# A helical minibinder on the strands and loops of an outer membrane barrel

The surface covered by the binder was a stretch of beta strands and the short turns between them, where aromatic and aliphatic side chains lay alongside several acidic ones. It belonged to an outer membrane protein beta-barrel domain-containing protein from Sphingomonadaceae. The binder was a 94-residue minibinder with three helices.

Target sequence: MRFLIAVAAGAMLSTPAYAQSFPGARIEANLGWDHLAGKVTYEDSAFPEDNFKLKDNTDGVLYGVTIGYDMKVAERIYLGIEGSADFTDNKKCSEVFGEDRACFKAKRNLAAGVRLGGGLSKSDLVYVGAAYVNGRATISYDDNLDPSNDFSYSDNRDGYRLSAGLEHRVSGNVFTKLEYRYSDYKDYKASAGTESASLGFDRHQVVAGIGARF

Starting binder sequence: DLEEEFEKLIKAFEEFLEKIKKKFKKNADKNGDDLKYVLLAKFAERFLKNIQAALKAYKKRKKKKKGKKDDKKDKKKIRPYKARFRFLELFLNN

Structure prediction before any mutation:
Amino acid sequence: MRFLIAVAAGAMLSTPAYAQSFPGARIEANLGWDHLAGKVTYEDSAFPEDNFKLKDNTDGVLYGVTIGYDMKVAERIYLGIEGSADFTDNKKCSEVFGEDRACFKAKRNLAAGVRLGGGLSKSDLVYVGAAYVNGRATISYDDNLDPSNDFSYSDNRDGYRLSAGLEHRVSGNVFTKLEYRYSDYKDYKASAGTESASLGFDRHQVVAGIGARF
Amino acid sequence: DLEEEFEKLIKAFEEFLEKIKKKFKKNADKNGDDLKYVLLAKFAERFLKNIQAALKAYKKRKKKKKGKKDDKKDKKKIRPYKARFRFLELFLNN
Repeated sequence: MRFLIAVAAGAMLSTPAYAQSFPGARIEANLGWDHLAGKVTYEDSAFPEDNFKLKDNTDGVLYGVTIGYDMKVAERIYLGIEGSADFTDNKKCSEVFGEDRACFKAKRNLAAGVRLGGGLSKSDLVYVGAAYVNGRATISYDDNLDPSNDFSYSDNRDGYRLSAGLEHRVSGNVFTKLEYRYSDYKDYKASAGTESASLGFDRHQVVAGIGARF
Repeated sequence: DLEEEFEKLIKAFEEFLEKIKKKFKKNADKNGDDLKYVLLAKFAERFLKNIQAALKAYKKRKKKKKGKKDDKKDKKKIRPYKARFRFLELFLNN
């Protein structure tokens, strides 16, 4: 009886509630705003007056899931890995040659990366992250004058994501988060002599989520 | 002749659009190139619309006989469109 009481008391004293709030596996459901920007630059070092930059963008809703695992690596410091899959309704359509239509549609976006978090309290975590991303887009083309010219294909682009956010534990193992994401995808580039041109895409996202830890 | 220069550039953009349309159709199953061709076509179309508006404005000013002074301003406007055509050619050839 005395031995069992001492073991039970020792177990209760050795389990700090603060340390159990943030480590472990997690799953998240996310909803947010996706700002996709395309940019074009042209530069000629011999004739800088000919330089130009064009930018266009499209906005949409995103939704997705994240899975991750976090470890305590020091007092109030947590290091984790995560993967996410996101989807968006972001698209833009227009005529190309007349009596036709081309649509650019952002599709799934996959990310895998790490995050470093700091505990601000028993229930609040601030974090930053870096990830490899792969974004998929679909180009569709419809020719109203000759449907045999219709095409659809998809392309994937690699990139990186930088993120920052905060988690708030609301009850037991359930938390909410607010996260900002910046993603930049590999550019299409061309050059000849003193001329250079690039076509690039980047994303800004604001994401709110609900998650659970195990 | 500035009107002729505008019309030559418009024709060059129209021919570029037709060239890209053929390449887009021919390369529908190739990764990466189809996105490039669609984006080049969209930029060329945007530039073409803008230079057509500039030519229309030039013709309107020519009828009002403001020619010499307005021609200098219109020559400044055509130069950026020539640079945009070089951009399209550079990106297509790489």

All structures were predicted, and each effect came from comparing modelled interfaces, with nothing measured. Every candidate was built on the parent sequence, meaning the best design up to that point, and was compared with it.

## The binder's first loop and the helices beyond it

The first candidate, A28K, ranked higher and became the parent sequence. In the binder's first loop, Ala28 had rested against the target's Phe151, whereas the lysine had no lasting partner. Nearby, binder Phe24 and Lys30 both gained contact with target Asn149. The benefit may have come from a repositioned loop, since the lysine's own contacts did not explain it.

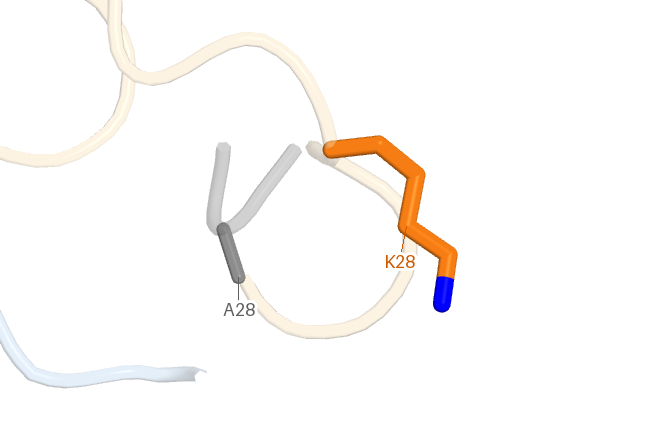
The A28K site, with the old side chain in gray and the new one in orange; target residues, blue in these close-ups, are too distant to be drawn here. These views use one predicted model apiece and draw its polar contacts as dashes; a bond that most other predictions lack is treated as absent in the text.

Combining K30Q, F47L and F87I had a strongly negative predicted effect, and the candidate was dropped. In the parent sequence, Lys30 had touched target Asn149, Phe47 had met Leu54, and Phe87 had covered Val40, Tyr42, Phe52 and Ala197. The mutant could not be placed reliably on the target. Shrinking two aromatic side chains at once may have removed too much nonpolar surface, but no single mutation could be blamed.

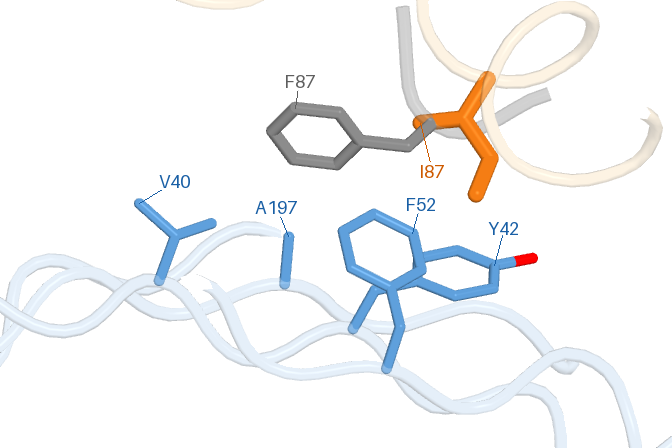
F87I with target Val40, Tyr42, Phe52 and Ala197.

K36L, in the second helix, was computed to be favorable and was kept. The lysine had made no persistent contact, while the leucine lay against target Tyr188. Binder Leu35 also gained contact with Phe104, and Leu39 with Leu199 and Phe201. Replacing a charge with a hydrocarbon side chain probably helped the helix settle onto this nonpolar patch.

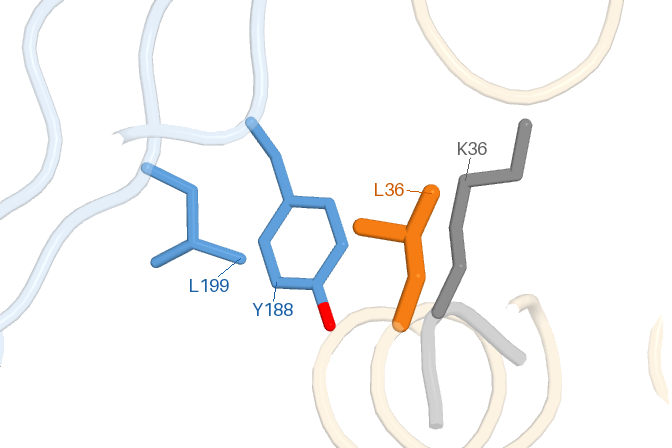
K36L beside target Tyr188 and Leu199.

With K42M, the design again ranked higher, and the mutation was carried forward. Lys42 had only grazed target Lys92 and Ser94, whereas methionine reached Ala102 and Cys103. It offered similar length and flexibility without a positive charge, which plausibly suited a site bordered by alanine on one side and a target lysine on the other.

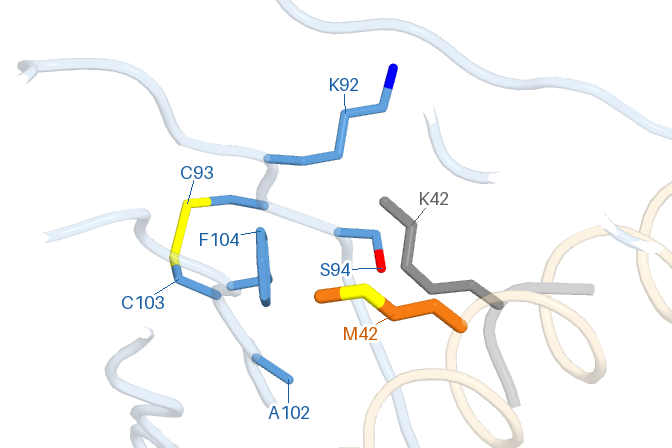
K42M among target Lys92, Ser94, Ala102, Cys103 and Phe104.

The predicted effect of D29G, G32P and F87M together was positive, so all three entered the parent sequence. Asp29 had lacked a partner, and the glycine came lightly against target Phe151 and Tyr153. Proline at position 32 traded a backbone hydrogen bond to Tyr188 for slight contact with Tyr153 and Asp155. In the third helix, Met87 preserved the contacts with Val40, Tyr42 and Phe52 but not Ala197. Glycine and proline could have reshaped the loop, although the gain belonged only to the set.

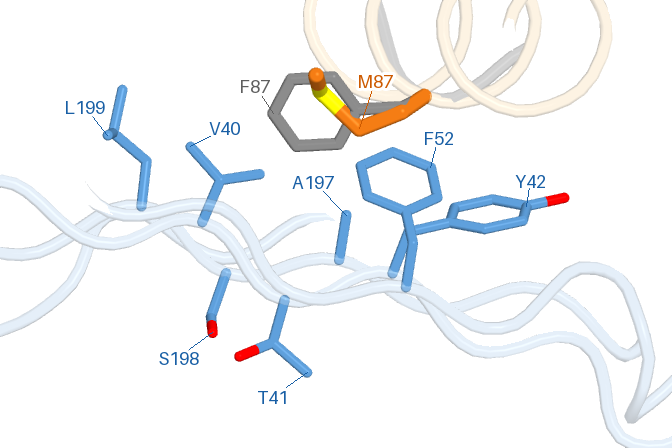
F87M against target Val40, Tyr42 and Phe52, with Ala197 nearby.

## Contacts across the target's strands and its Phe97 loop

E45N left the ranking essentially unchanged and was not adopted. Binder Glu45 had touched target Val96 and formed hydrogen bonds to the backbone of Phe97 and Gly98. The shorter asparagine still touched Val96 but bonded to the backbone of Glu95. One backbone partner apparently served about as well as another.

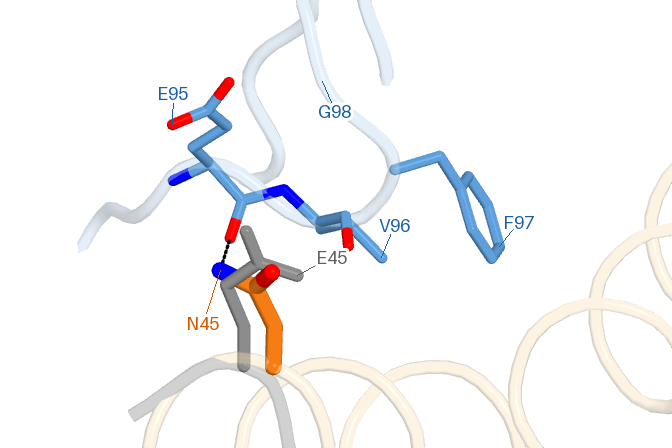
E45N along target Glu95, Val96, Phe97 and Gly98.

A candidate carrying G29D, N50A and R84F ranked far lower and was discarded. Restoring Asp29 removed the light contact with target Phe151 and Tyr153, and binder position 50 had no regular partner before or after. Phe84 retained the arginine's contact with Phe52 and added Leu54. These small differences did not account for so large a decline, though the result was consistent with a preference for glycine in the loop.

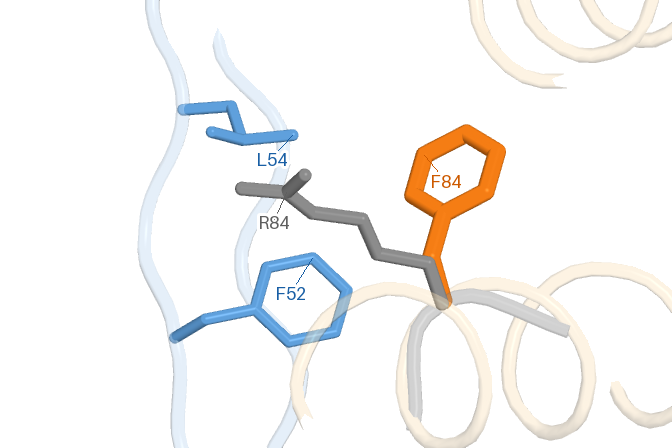
R84F next to target Phe52 and Leu54.

Together, L35E, V38F and R84M were computed to be roughly neutral, and the parent sequence stood. Leu35 had touched target Phe104, Ile139, Tyr153, Asp155 and Tyr188. Glutamate stayed against Ile139 and Tyr188, forming a hydrogen bond to the latter and a salt bridge to Arg157, but it sat close to the like charge of Asp155. Phe38 added Ala102 and Cys103 to valine's contact with Ile139, and Met84 remained on Phe52. Gains and losses may have cancelled.

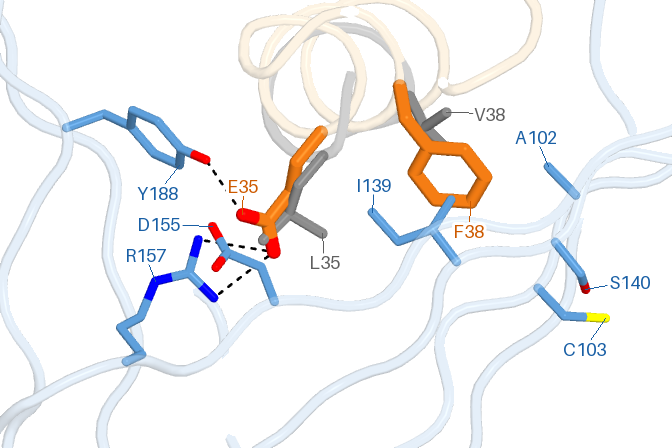
L35E and V38F with target Ala102, Cys103, Ile139, Asp155, Arg157 and Tyr188.

Little changed in the ranking with K25F, R46M and A83M, and none was kept. Phe25 maintained the lysine's contact with target Tyr141 and reached Asn149, but gave up a salt bridge to Asp143. Met46 lost the arginine's salt bridge to Asp56. Met83, like alanine, lay against Asp50 and Phe52. In this combination the two salt bridges seemed dispensable, and position 83 had room for a longer side chain.

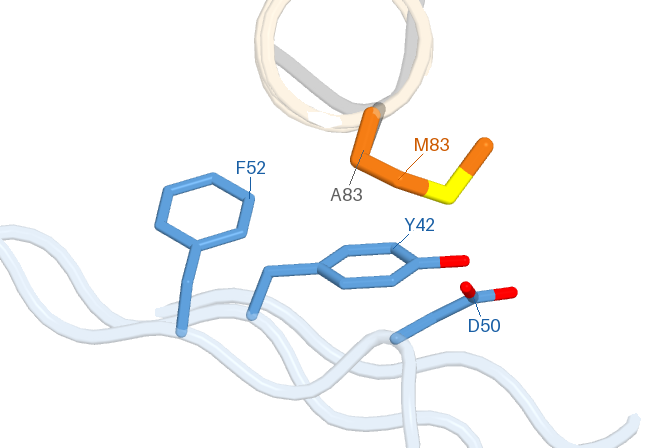
A83M near target Tyr42, Asp50 and Phe52.

F24I, in the first helix, ranked higher and joined the parent sequence. Isoleucine touched the same target residues as phenylalanine: Phe97, Tyr141 and Phe151. Meanwhile binder Lys25 gained a salt bridge to Asp100, and Lys28 a hydrogen bond to Asn149. The smaller side chain may have fitted better among the rings, letting its neighbors reach their polar partners.

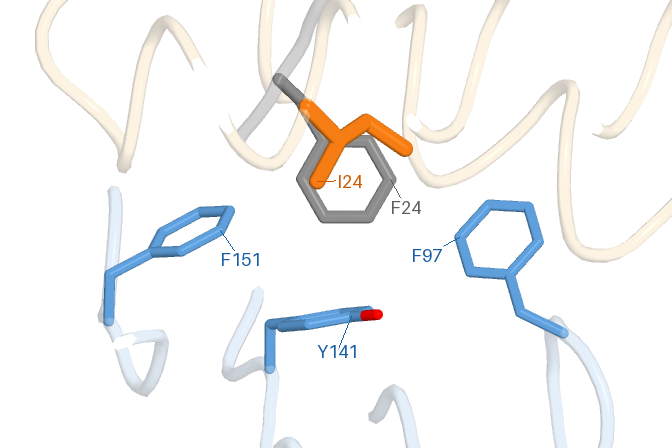
F24I among target Phe97, Tyr141 and Phe151.

## The acidic edge and the aromatic patches

The small mutation A83S was computed to be highly unfavorable and was not retained. Ala83 had nestled against target Tyr42, Asp50 and Phe52, but serine held none of these contacts. The binder shifted, bringing its Phe13 and Phe16 onto Phe52 while its Ile20 left Phe97. Since methionine had been tolerated here alongside other mutations, the likelier problem was a polar hydroxyl beside the rings, rather than added size.

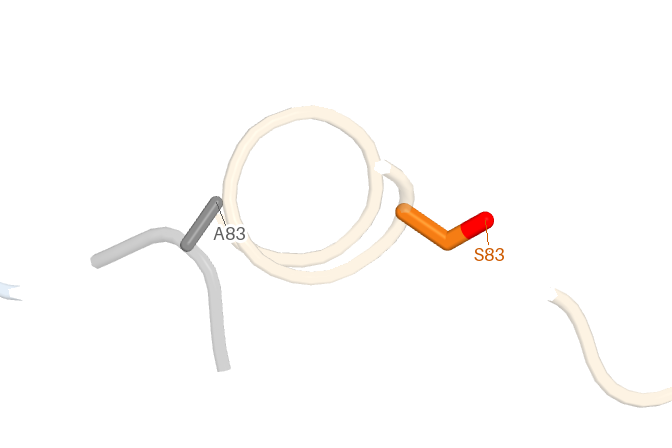
The A83S site, with no target residue near enough to be drawn.

R79L had a negative predicted effect, so arginine stayed. It had formed salt bridges with target Glu49 and Asp50, whereas leucine found no stable partner. This acidic edge appeared to favor a long, positively charged side chain.

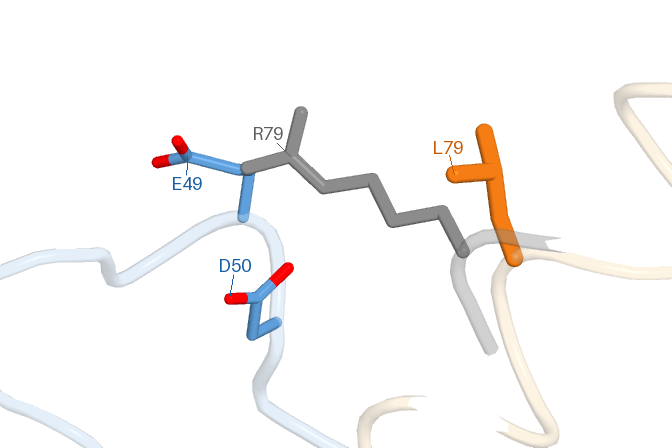
R79L facing target Glu49 and Asp50.

The combination of K21V, K28W and A41I ranked lower and was set aside. Val21 met target Tyr141 instead of Phe97, and Ile41 met Val96 instead of Phe97. Trp28 reached Phe151 and Tyr153 but lost the lysine's hydrogen bonds to Asn149 and the Ser148 backbone. Binder Ile20 and Ile24 also lost Phe97. Uncovering that ring was a plausible cause, though the mutations were not tested separately.

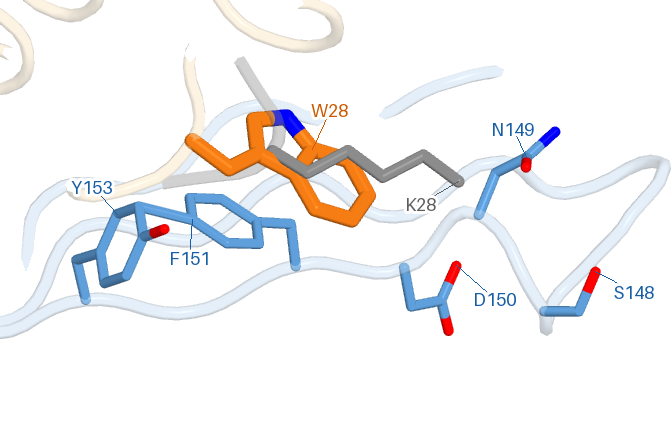
K28W with target Ser148, Asn149, Phe151 and Tyr153.

F91M made no appreciable predicted difference and was not taken up. Methionine kept the phenylalanine's contacts with target Tyr188, Ala197 and Ser198, while losing Lys189, Ala190 and Leu199. The site seemed to accept a flexible hydrophobic side chain in place of a ring.

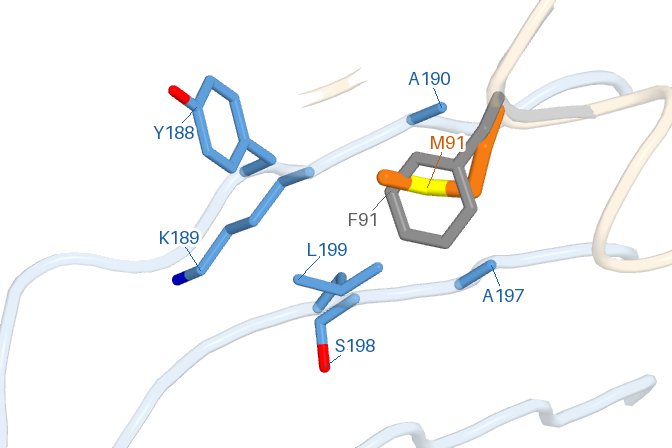
F91M over target Tyr188, Lys189, Ala190, Ala197, Ser198 and Leu199.

F43I ranked about level with the parent sequence, which remained in place. Phe43 had pressed against target Val40 and Leu199, and isoleucine only brushed them. Close contact there appeared to contribute little.

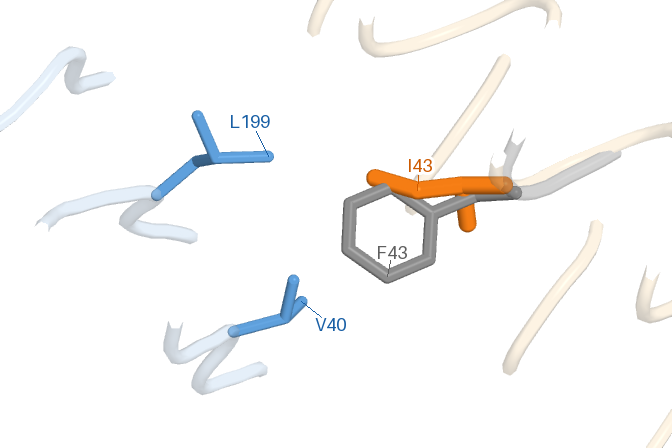
F43I beside target Val40 and Leu199.

## What the predictions favored on this surface

The best design carried F24I, A28K, D29G, G32P, K36L, K42M and F87M. It ranked far higher than the starting binder, and its interface was predicted with confidence.

Final binder sequence: DLEEEFEKLIKAFEEFLEKIKKKIKKNKGKNPDDLLYVLLAMFAERFLKNIQAALKAYKKRKKKKKGKKDDKKDKKKIRPYKARFRMLELFLNN

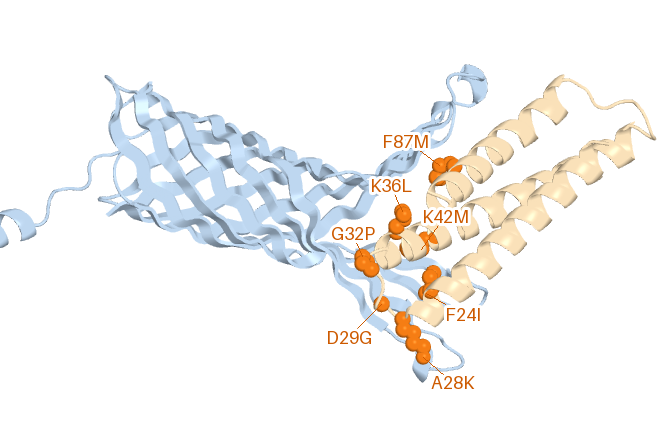
The final complex, with the target in pale blue, the binder in pale orange and the side chains that differ from the start as orange spheres.

The predictions favored nonpolar coverage of three target patches. Around Phe97, Tyr141 and Phe151, binder position 24 did better with isoleucine than phenylalanine, while Leu17, Ile20, Lys21 and Ala41 helped cover Phe97. Across the central strands, binder Leu35 and Leu39 were best accompanied by leucine at 36, against Tyr188, and methionine at 42, against Ala102. Around Val40, Tyr42 and Phe52, binder Ala83 and Met87 supplied the nonpolar surface, with Leu90 and Phe91 extending it toward target Ala190 and Ala197.

At the margins, the models favored binder Arg79 opposite Glu49 and Asp50, and Lys28 near Asn149 in a loop that also held Gly29 and Pro32. Positions 43, 45 and 91 each tolerated a related side chain. The predictions argued against a polar residue at 83, removing the charge at 79, and combinations that uncovered target Phe97 or shrank the binder's side chains at 47 and 87 to leucine and isoleucine.